# Reading a Minibinder Interface on a DUF4838 Domain Protein

The surface covered here is a shallow patch built from helix faces and the loops between them. It is rich in tyrosine, tryptophan, phenylalanine and methionine, with lysines and acidic residues scattered around the greasy parts. It belongs to a DUF4838 domain-containing protein from Bacillota, and the binder is a 63-residue minibinder. Every structure and every outcome below was computed; nothing was measured at the bench.

Target sequence: MHMEFQVLIHPDELSYEWIDRAIANDIDAIGIHPVGGYRARESLADLVERFKDNDFTDLIDYASDNGIKIEYEMHAASYLMPRELFSSHPEYFRVDETGNRNNDANFCVSNKEALQYVSNAAAILASGLYKSSDRYYFWLDDVKNKKCMCEKCRNLSMSDQQMIFINTVLKEIQKSNRKAKMAYLAYFNCITPPQKIKPVKGVFAEYAPMGKYVSETQTRENSKINEESDINNLFSVFSKSNSKVLEYWLDNSMFSNWTKPEKKFVPDNKMIKEDIEKYHSLGFEYISSFACYLGPQYTKLHGQPDLSAFFRCVEKYKG

Starting binder sequence: MDEDPSEFFEELREELLDYFKENGKDQKDLEAISKLDPDTQTDKYRLFFFLAYYGLIDFFPFH

Co-folded model of the target and the binder:
């Protein structure tokens, strides 16, 4: 069974050390992840500015020249639709749960001008992502269930609203890159697949399994999280072809409370092995993990991280 | 964030415990949260994902 393995790191962590580690361990891609949260717009803007820095593009060239694909994964919504646009175009933004326009998260997917604005911005961004693969990752804001509640949107789930956004943006990018593919991020409320809006050609599911970490105490309206059921539901809408897991197994940034200096990190090797075996058996083609806070600064503090359990799974499952 | 990581974890765990008490979670759930260990990878992830899941933080920090 063919599988690709990837790691996701912050722009500041892209280094000859990380690239050489990827080469040595047959990693297929390095994803560059500007930080999310309330700084998502600023961190993505900083990344775009860094492409003017030859030291940064030299690293990307080195990776590409050695067969390591470069991808860019980030919460893009606030970059594509800046919050300050609310003063002149409040109708581009979501109607919140109280019936008011609100620039707190995401936007109105029923507004044609809003969709034109974000799709134009996304095409510019995609064309500027230095040596990106054809797989694009423009995630909505990192919040729970902040969908638009306007009259046209209110009967669409958060998943359906993401699907409208992804379909619209991907079609625009495909005008300049016919091979472009784009992730639907199955995360938070979007783990439930869209029911009304179907994916266009080139959309693939990217599954982020946060739910399994809360499964024993999650109520989910008096039900337990069933990861295999969630994945099977996703595959009833999205093809297994190009499907991806984005896990947290190697995310030292979360273990370190997103605070430098990086803590010494020991992955849960049993979970890694069992989870990868499970995702392989379920038919995912791409396996990836956040691997933030494991770069050169980590090595200076603690020596090389021991990622051998993950790398042994690469050896076992990569065709 | 320049805070001591153990104090940061303690404050967030306390917030989640208060939420559980206010929402009638049983003693088993309360004990599970009180025992989350900041030196254990999975327990840190569980704390942060619980906070996000119940909407106790507006943005998932720096993710």
């Amino acid at each position: 069974m063919h599988m690709e393995f990837q790691v996701l790191i912050h722009p500041d962590e892209l280094s000859y050390e990380w690239i050489d580690r990827a080469i040595a361990n047959d990693i297929d891609a390095i994803g560059i992840h500007p930080v999310g949260g309330y700084r998502a717009r600023e961190s993505l803007a900083d990344l775009v500015e860094r492409f003017k820095d030859n030291d940064f593009t030299d690293l990307i060239d080195y990776a590409s020249d050695n067969g390591i694909k470069i991808e860019y994964e980030m919460h893009a919504a606030s970059y594509l639709m800046p919050r300050e646009l609310f003063s002149s175009h409040p109708e581009y933004f979501r109607v919140d749960e109280t019936g008011n326009r609100n620039n707190d998260a995401n936007f109105c997917v029923s507004n044609k001008e809003a969709l034109q604005y974000v799709s134009n911005a996304a095409a510019i961004l995609a064309s500027g992502l230095y040596k990106s693969s054809d797989r694009y990752y423009f995630w909505l804001d990192d919040v729970k269930n902040k969908k638009c509640m306007c009259e046209k949107c209110r009967n669409l789930s958060m998943s359906d609203q993401q699907m409208i956004f992804i379909n619209t943006v991907l079609k625009e990018i495909q005008k300049s890159n016919r091979k472009a593919k784009m992730a639907y991020l199955a995360y938070f409320n979007c783990i439930t697949p869209p029911q009304k809006i179907k994916p266009v050609k080139g959309v693939f599911a990217e599954y982020a399994p946060m739910g399994k970490y809360v499964s024993e105490t999650q109520t989910r309206e008096n039900s337990k999280i069933n990861e295999e059921s969630d994945i099977n539901n996703l595959f009833s809408v999205f093809s297994k072809s190009n499907s991806k897991v984005l896990e947290y197994w190697l995310d030292n940034s979360m273990f370190s409370n997103w605070t430098k200096p990086e803590k010494k990190f020991v992955p849960d090797n049993k979970m890694i092995k069992e989870d990868i075996e499970k995702y392989h058996s379920l038919g995912f083609e791409y396996i990836s993990s956040f691997a933030c806070y494991l770069g050169p600064q980590y090595t200076k503090l603690h020596g090389q991280p021991d990622l051998s359990a993950f790398f042994r799974c690469v050896e076992k499952y990569k065709g | 964030m320049d805070e001591d990581p153990s104090e940061f974890f303690e404050e967030l765990r306390e917030e989640l415990l208060d939420y559980f008490k206010e929402n009638g979670k049983d003693q088993k759930d309360l004990e599970a949260i009180s025992k989350l260990d900041p030196d254990t990878q999975t327990d840190k992830y569980r704390l942060f994902f619980f906070l996000a899941y119940y909407g106790l933080i507006d943005f998932f920090p720096f993710h």

In the starting model, the binder's third helix does most of the work. Its Y45, F48 and F49 lie among target residues M210, Y213, Y248, M254 and W258, while the C-terminal tail, F59 to H63, runs over target Y38, V143 and W258. Each variant was made from the incumbent, the best design so far, and took its place only if it ranked better.

## Q41E with P61L

This variant carried two replacements, Q41E at the head of helix 3 and P61L in the tail. Predicted affinity fell sharply, and the incumbent stayed. Q41 had hydrogen-bonded to the backbone of target W249 and D268 and lain against F265; P61 had touched W258, its own backbone bonding there too. The model could no longer place the binder reliably. A negative charge near D268 may have hurt, but the pair cannot be separated.

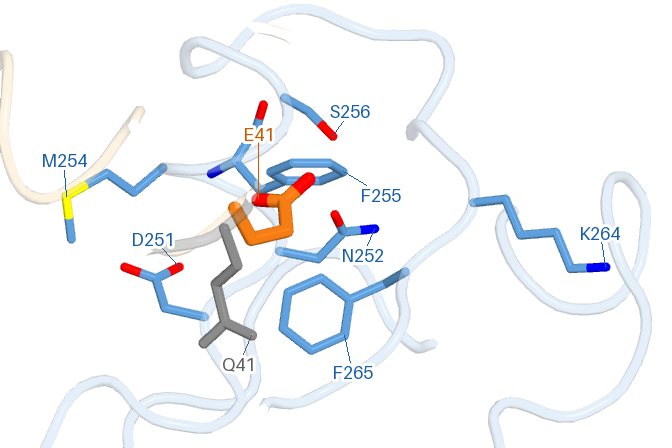
Q41E laid onto the earlier design's pose, old side chain gray and new one orange, with target residues including D251, F255 and F265 in blue. Throughout, dashed lines are the polar contacts of just the one model drawn; the text goes by what most predictions agree on, which may be fewer bonds.

## F49V with A52N

Both replacements, F49V and A52N, fell on helix 3. The variant ranked far worse and was dropped. F49 had been surrounded by target M210, Y213, Y248 and M254, and A52 had rested against F188; neither contact survived in a dependable model. Valine is probably too small to fill the space of a phenylalanine ring, though A52N may share the blame.

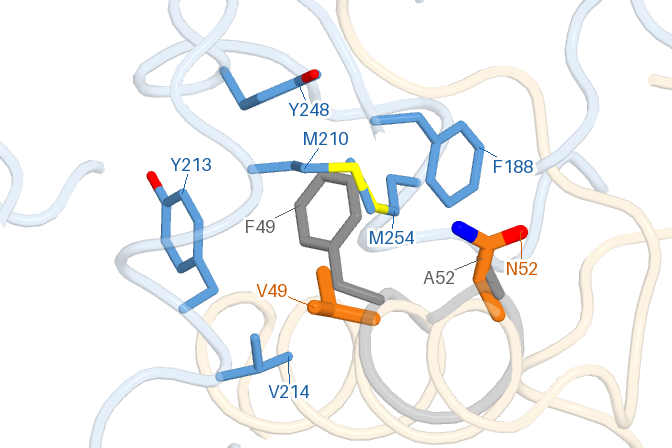
F49V and A52N laid onto the earlier design's pose, near target F188, M210, Y213, Y248 and M254.

## F49H with Y53L

Here F49H was joined by Y53L, one turn further along helix 3. Binding was predicted to diminish greatly, so the incumbent was kept. F49 again lost its four target neighbors, M210, Y213, Y248 and M254. Y53 had held target K144 through its backbone. Histidine keeps a ring, but a smaller and more polar one, which may suit this greasy pocket poorly; the part played by Y53L is unknown.

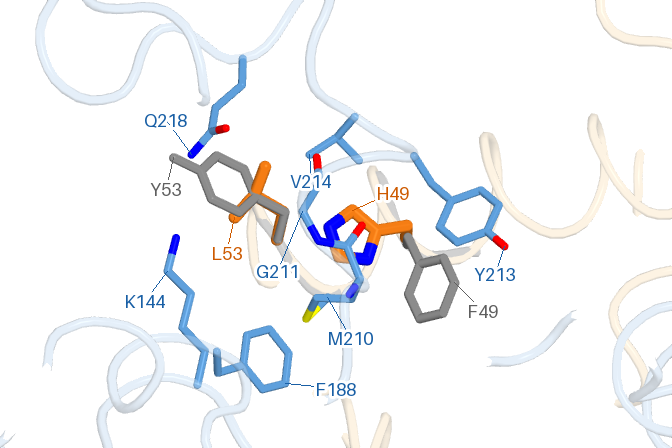
F49H and Y53L laid onto the earlier design's pose, near target K144, M210, Y213 and V214.

## P38Q with F49R

P38Q, in the loop before helix 3, was paired with F49R. The predicted affinity dropped by a large margin, and the incumbent remained. P38 had only grazed target F255 and K263, whereas F49 sat against M210, Y213, Y248 and M254. A positive charge among those largely nonpolar side chains is a likely cause, though P38Q was never tested apart from it.

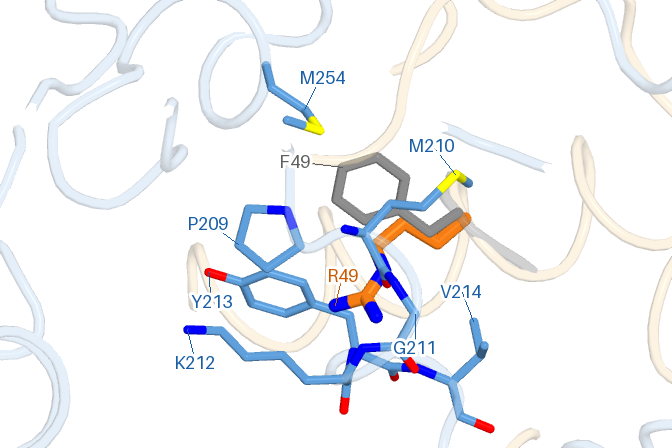
F49R laid onto the earlier design's pose, with target M210, Y213, V214 and M254.

## F48H

This single replacement, F48H, changed the helix 3 residue beside F49. It ranked far worse, and the design was not carried forward. F48 had pressed against target M254, N257 and W258, and with histidine the model found no trustworthy arrangement. Because nothing else changed, the loss belongs to F48H. The smaller, more polar ring presumably gave up nonpolar contact with M254 and W258.

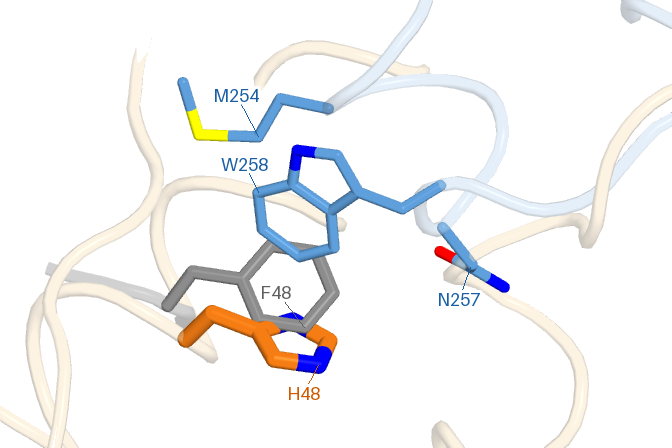
F48H laid onto the earlier design's pose, with target M254, N257 and W258.

## P38A with F60N

P38A shortened the loop before helix 3, and F60N altered the tail. Predicted binding was greatly diminished, leaving the incumbent in place. F60 had covered target W258, while P38 had made only slight contact with F255 and K263. Asparagine is small and polar, so it may have been a poor substitute for a ring over W258, but the two replacements were not separated.

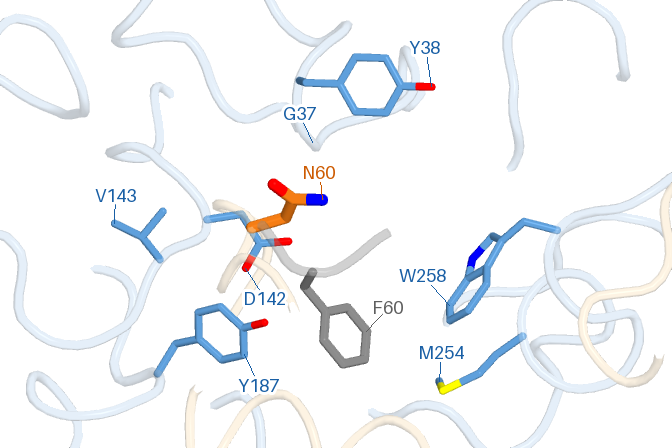
F60N laid onto the earlier design's pose, with target residues including Y38, V143, M254 and W258.

## Q41P with H63Q

Q41P returned to the head of helix 3, and H63Q changed the last residue of the chain. The pair was predicted to boost binding by a large margin, and became the new incumbent. Q41 gave up its bonds to the backbone of target W249 and D268, and P41 lay against F255 and F265. Q63 lost H63's packing on Y248 and F290, kept the bond to D251 and added one to W258. Nonpolar proline may suit the two phenylalanines, yet either replacement could have supplied the gain.

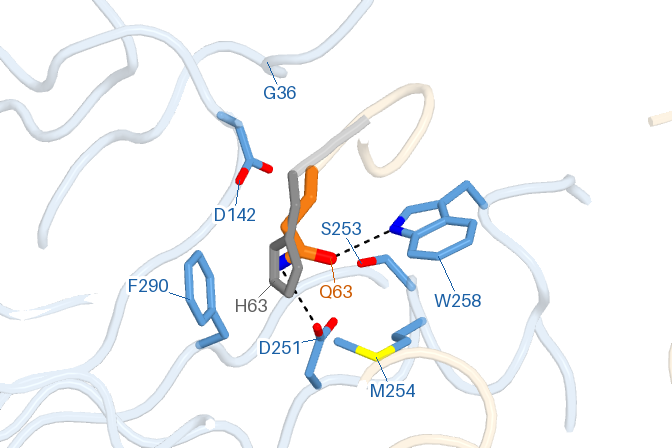
H63Q at the end of the binder's tail, with target residues including D251, W258 and F290.

## P5A with F8K

Both replacements, P5A and F8K, lay at the binder's N-terminal end, in helix 1. Predicted affinity was essentially unchanged, and the incumbent stayed. F8 had packed on target N257, while K8 had no lasting partner; residue 5 grazed N257 either way. A contact at the rim with one polar residue seems to contribute little here.

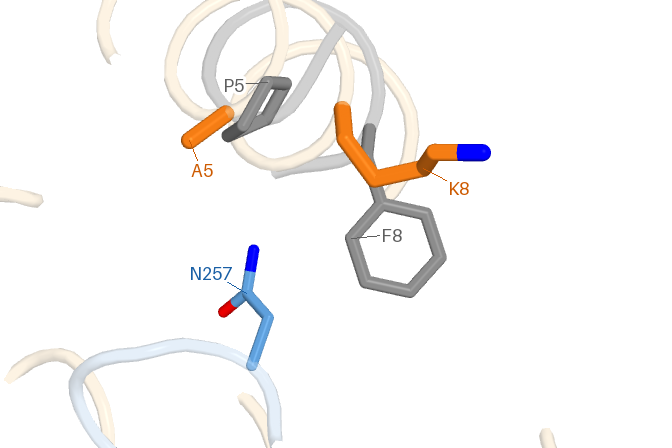
P5A and F8K in helix 1, with target N257.

## Y45I

Y45I was made alone, in the middle of helix 3's target-facing side. The variant ranked far worse and was set aside. Y45 had packed on target Y213, Y248, D251 and M254, and had hydrogen-bonded to the backbone of Y248 and D251. Isoleucine is nonpolar but has neither an aromatic ring nor a hydroxyl, so it cannot make those bonds, a likely reason that the modelled binding collapsed.

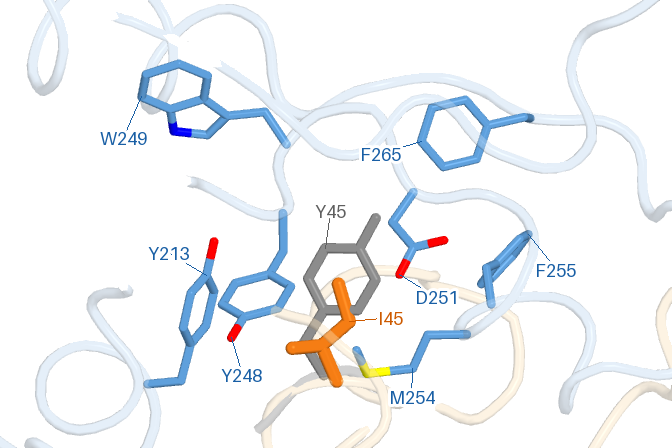
Y45I laid onto the earlier design's pose, with target residues including Y213, Y248, D251 and M254.

## F50L

F50L exchanged one large nonpolar side chain for another on helix 3. It ranked level with the incumbent, which was retained. F50 had packed on target V214; L50 did the same and also reached T217, while F62 elsewhere let go of R39. The nonpolar character that V214 meets was preserved, which probably explains the small effect.

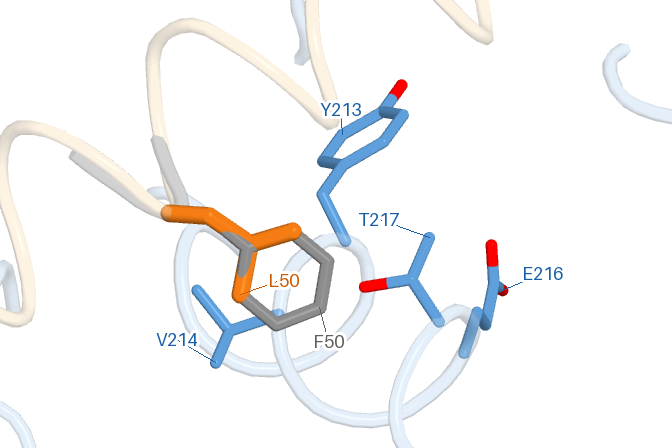
F50L on helix 3, with target Y213, V214, E216 and T217.

## P38V with F62L

P38V, in the loop before helix 3, came with F62L in the tail. Predicted affinity fell, though not drastically, and the incumbent held. L62 kept F62's target contacts with V35, R39 and W258 and added Y38. V38 still brushed F255 but no longer K263. Elsewhere, P5 and F9 took over from F8 at N257, and T42 left Y213. These modest shifts do not clearly explain the loss, nor show which replacement caused it.

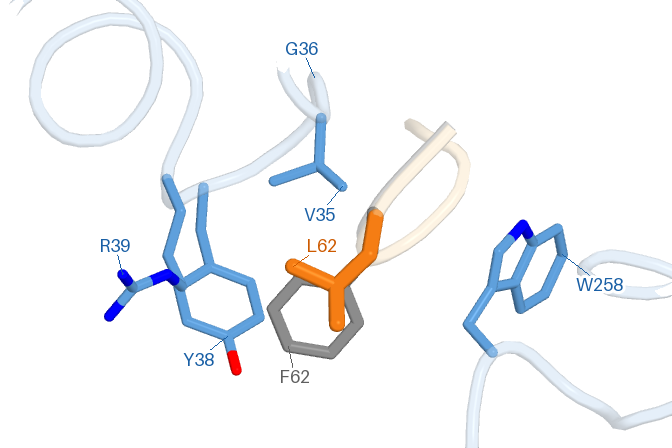
F62L in the binder's tail, with target V35, Y38, R39 and W258.

## P61H

P61H was a lone replacement in the tail. It ranked better and became the incumbent. P61 had packed on target Y38 and W258, yet H61 held no lasting contact of its own. Its neighbors moved instead: F59 reached W258, and F60 left W258 for G37 and paired backbone to backbone with Y38. F62 lost R39, and Q63 lost its backbone bond to H33. The benefit may therefore come from the resettled tail, not from histidine itself.

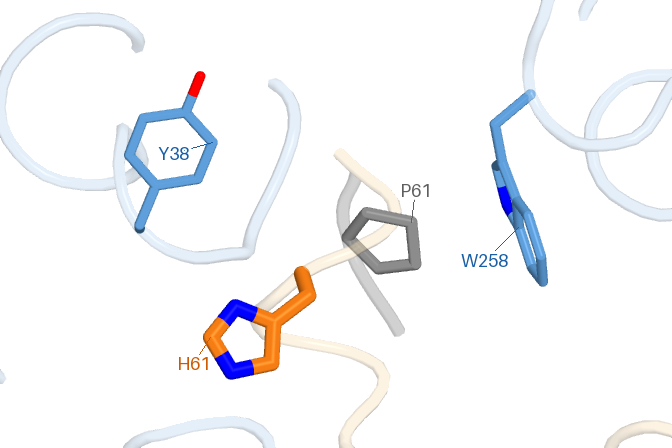
P61H in the binder's tail, with target Y38 and W258.

## F48G

F48G removed the whole side chain from this helix 3 position. Binding was predicted to diminish greatly, and the incumbent was kept. F48 had packed on target M254 and W258; glycine has nothing to offer them, and no dependable placement emerged. Losing the ring's bulk is the simplest explanation.

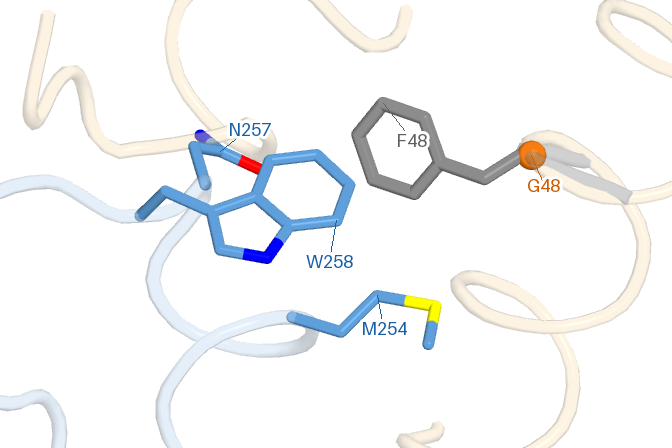
F48G laid onto the earlier design's pose, with target M254, N257 and W258.

## S6D with K28A

S6D sat in helix 1 and K28A in helix 2. The ranking hardly moved, so the incumbent stayed. Neither S6 nor K28 had a lasting target contact, and neither D6 nor A28 gained one. With no partners to win or lose, little change would be expected.

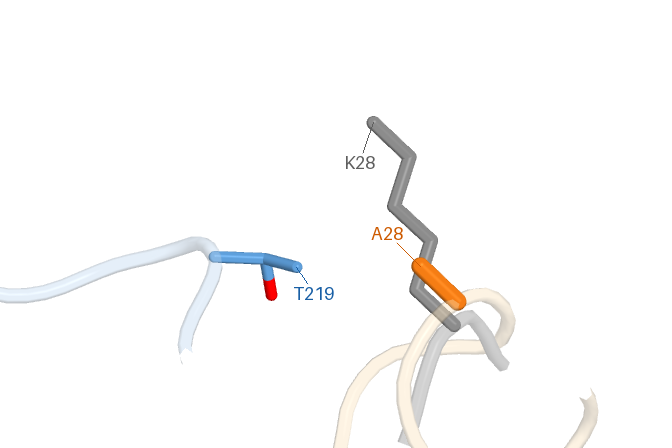
K28A in helix 2, with target T219.

## K44S with F60R

K44S changed helix 3, and F60R changed the tail. The variant ranked better and became the incumbent. K44 had bonded to target N257 and the backbone of F255, but lay near K263, a like charge; S44 kept only packing on F255. R60 stayed against G37, Y38 and V143, added D142, and hydrogen-bonded to Y38 and the backbone of D104, despite nearby R83 and K146. Relief of the repulsion at K263 may have helped, as may the new polar bonds; the two replacements were not tested apart.

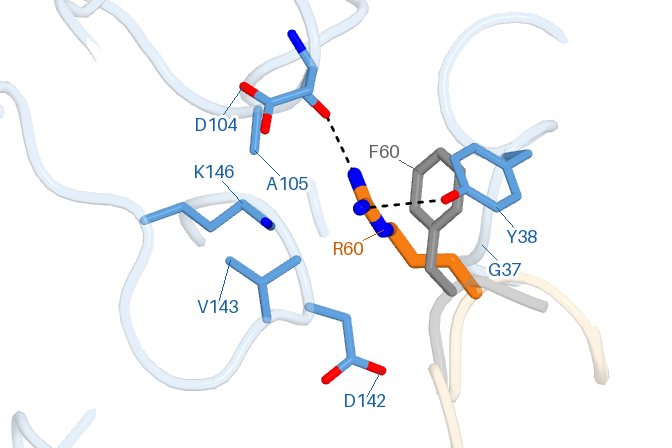
F60R in the binder's tail, with target residues including Y38, D104, D142 and K146.

## D4T with Y45I

D4T, near the N-terminus, accompanied a second test of Y45I. Predicted affinity fell steeply, and the incumbent was unaffected. D4 had no lasting target contact, while Y45 still packed on Y213, Y248, D251 and M254 and bonded to the backbone of Y248 and D251. The result agrees with Y45I alone: isoleucine cannot replace the tyrosine's ring and hydroxyl.

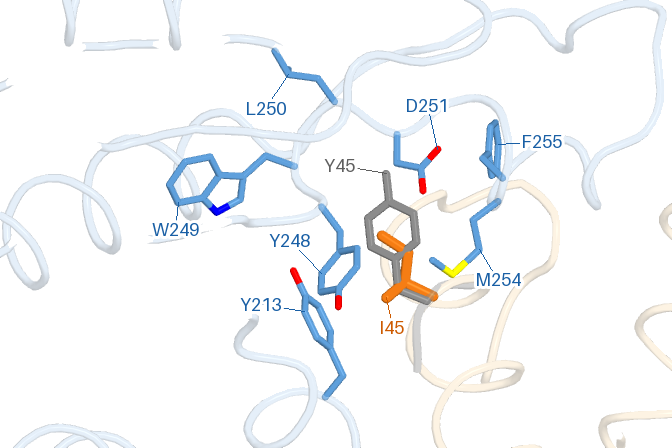
Y45I laid onto the earlier design's pose, with target residues including Y213, Y248, D251 and M254.

## E22A with F62L

E22A, in helix 1, was combined with F62L in the tail. Predicted affinity held steady, and the incumbent was not replaced. E22 had touched nothing on the target, nor did A22. Both F62 and L62 packed on target W258, so one large nonpolar side chain probably served about as well as the other.

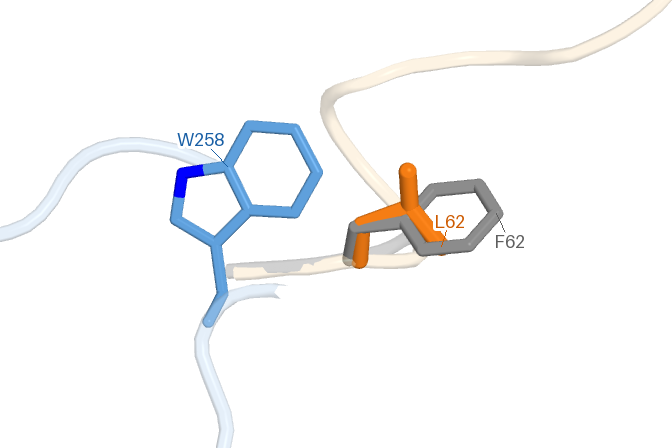
F62L in the binder's tail, with target W258.

## The Best Design

The overall best was the K44S with F60R variant, which also carried Q41P, P61H and H63Q. It ranked far better than the starting design. In its model, K25 also forms a salt bridge with target E216, and Q63 bonds to D142.

Final binder sequence: MDEDPSEFFEELREELLDYFKENGKDQKDLEAISKLDPDTPTDSYRLFFFLAYYGLIDFRHFQ

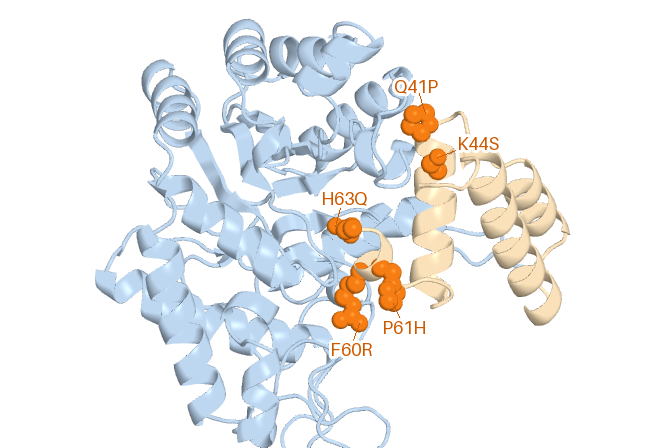
The whole final complex, target pale blue and binder pale orange, with side chains that differ from the start as orange spheres.

## What This Target Wants from a Binder

The predictions favor a third helix that presents aromatic side chains to the target's greasy patch. Position 45 wants tyrosine, whose ring meets Y213, Y248 and M254 while its side chain bonds to the backbone of Y248 and D251; isoleucine failed there twice. Position 48 wants a large nonpolar ring against M254 and W258, and histidine and glycine are best avoided. Position 49 probably wants phenylalanine too: valine, histidine and arginine all ranked far worse, though always beside a second replacement.

Positions 50 and 62 look more forgiving, accepting leucine for phenylalanine with little predicted change, although F62L also appeared in one weaker pair. Position 8 tolerated lysine, so its touch on N257 seems dispensable.

Around this core, the advice is more tentative. Proline at 41, near F255 and F265, and glutamine at 63 arrived together in a much better design, while glutamate at 41 appeared in a poor one. Histidine at 61 was favored on its own, apparently through its neighbors. Serine at 44 and arginine at 60 also came as a pair, which suggests avoiding a lysine near K263 and offering a long, polar side chain around Y38 and D104. Asparagine at 60 fared badly, but in an earlier design and alongside P38A.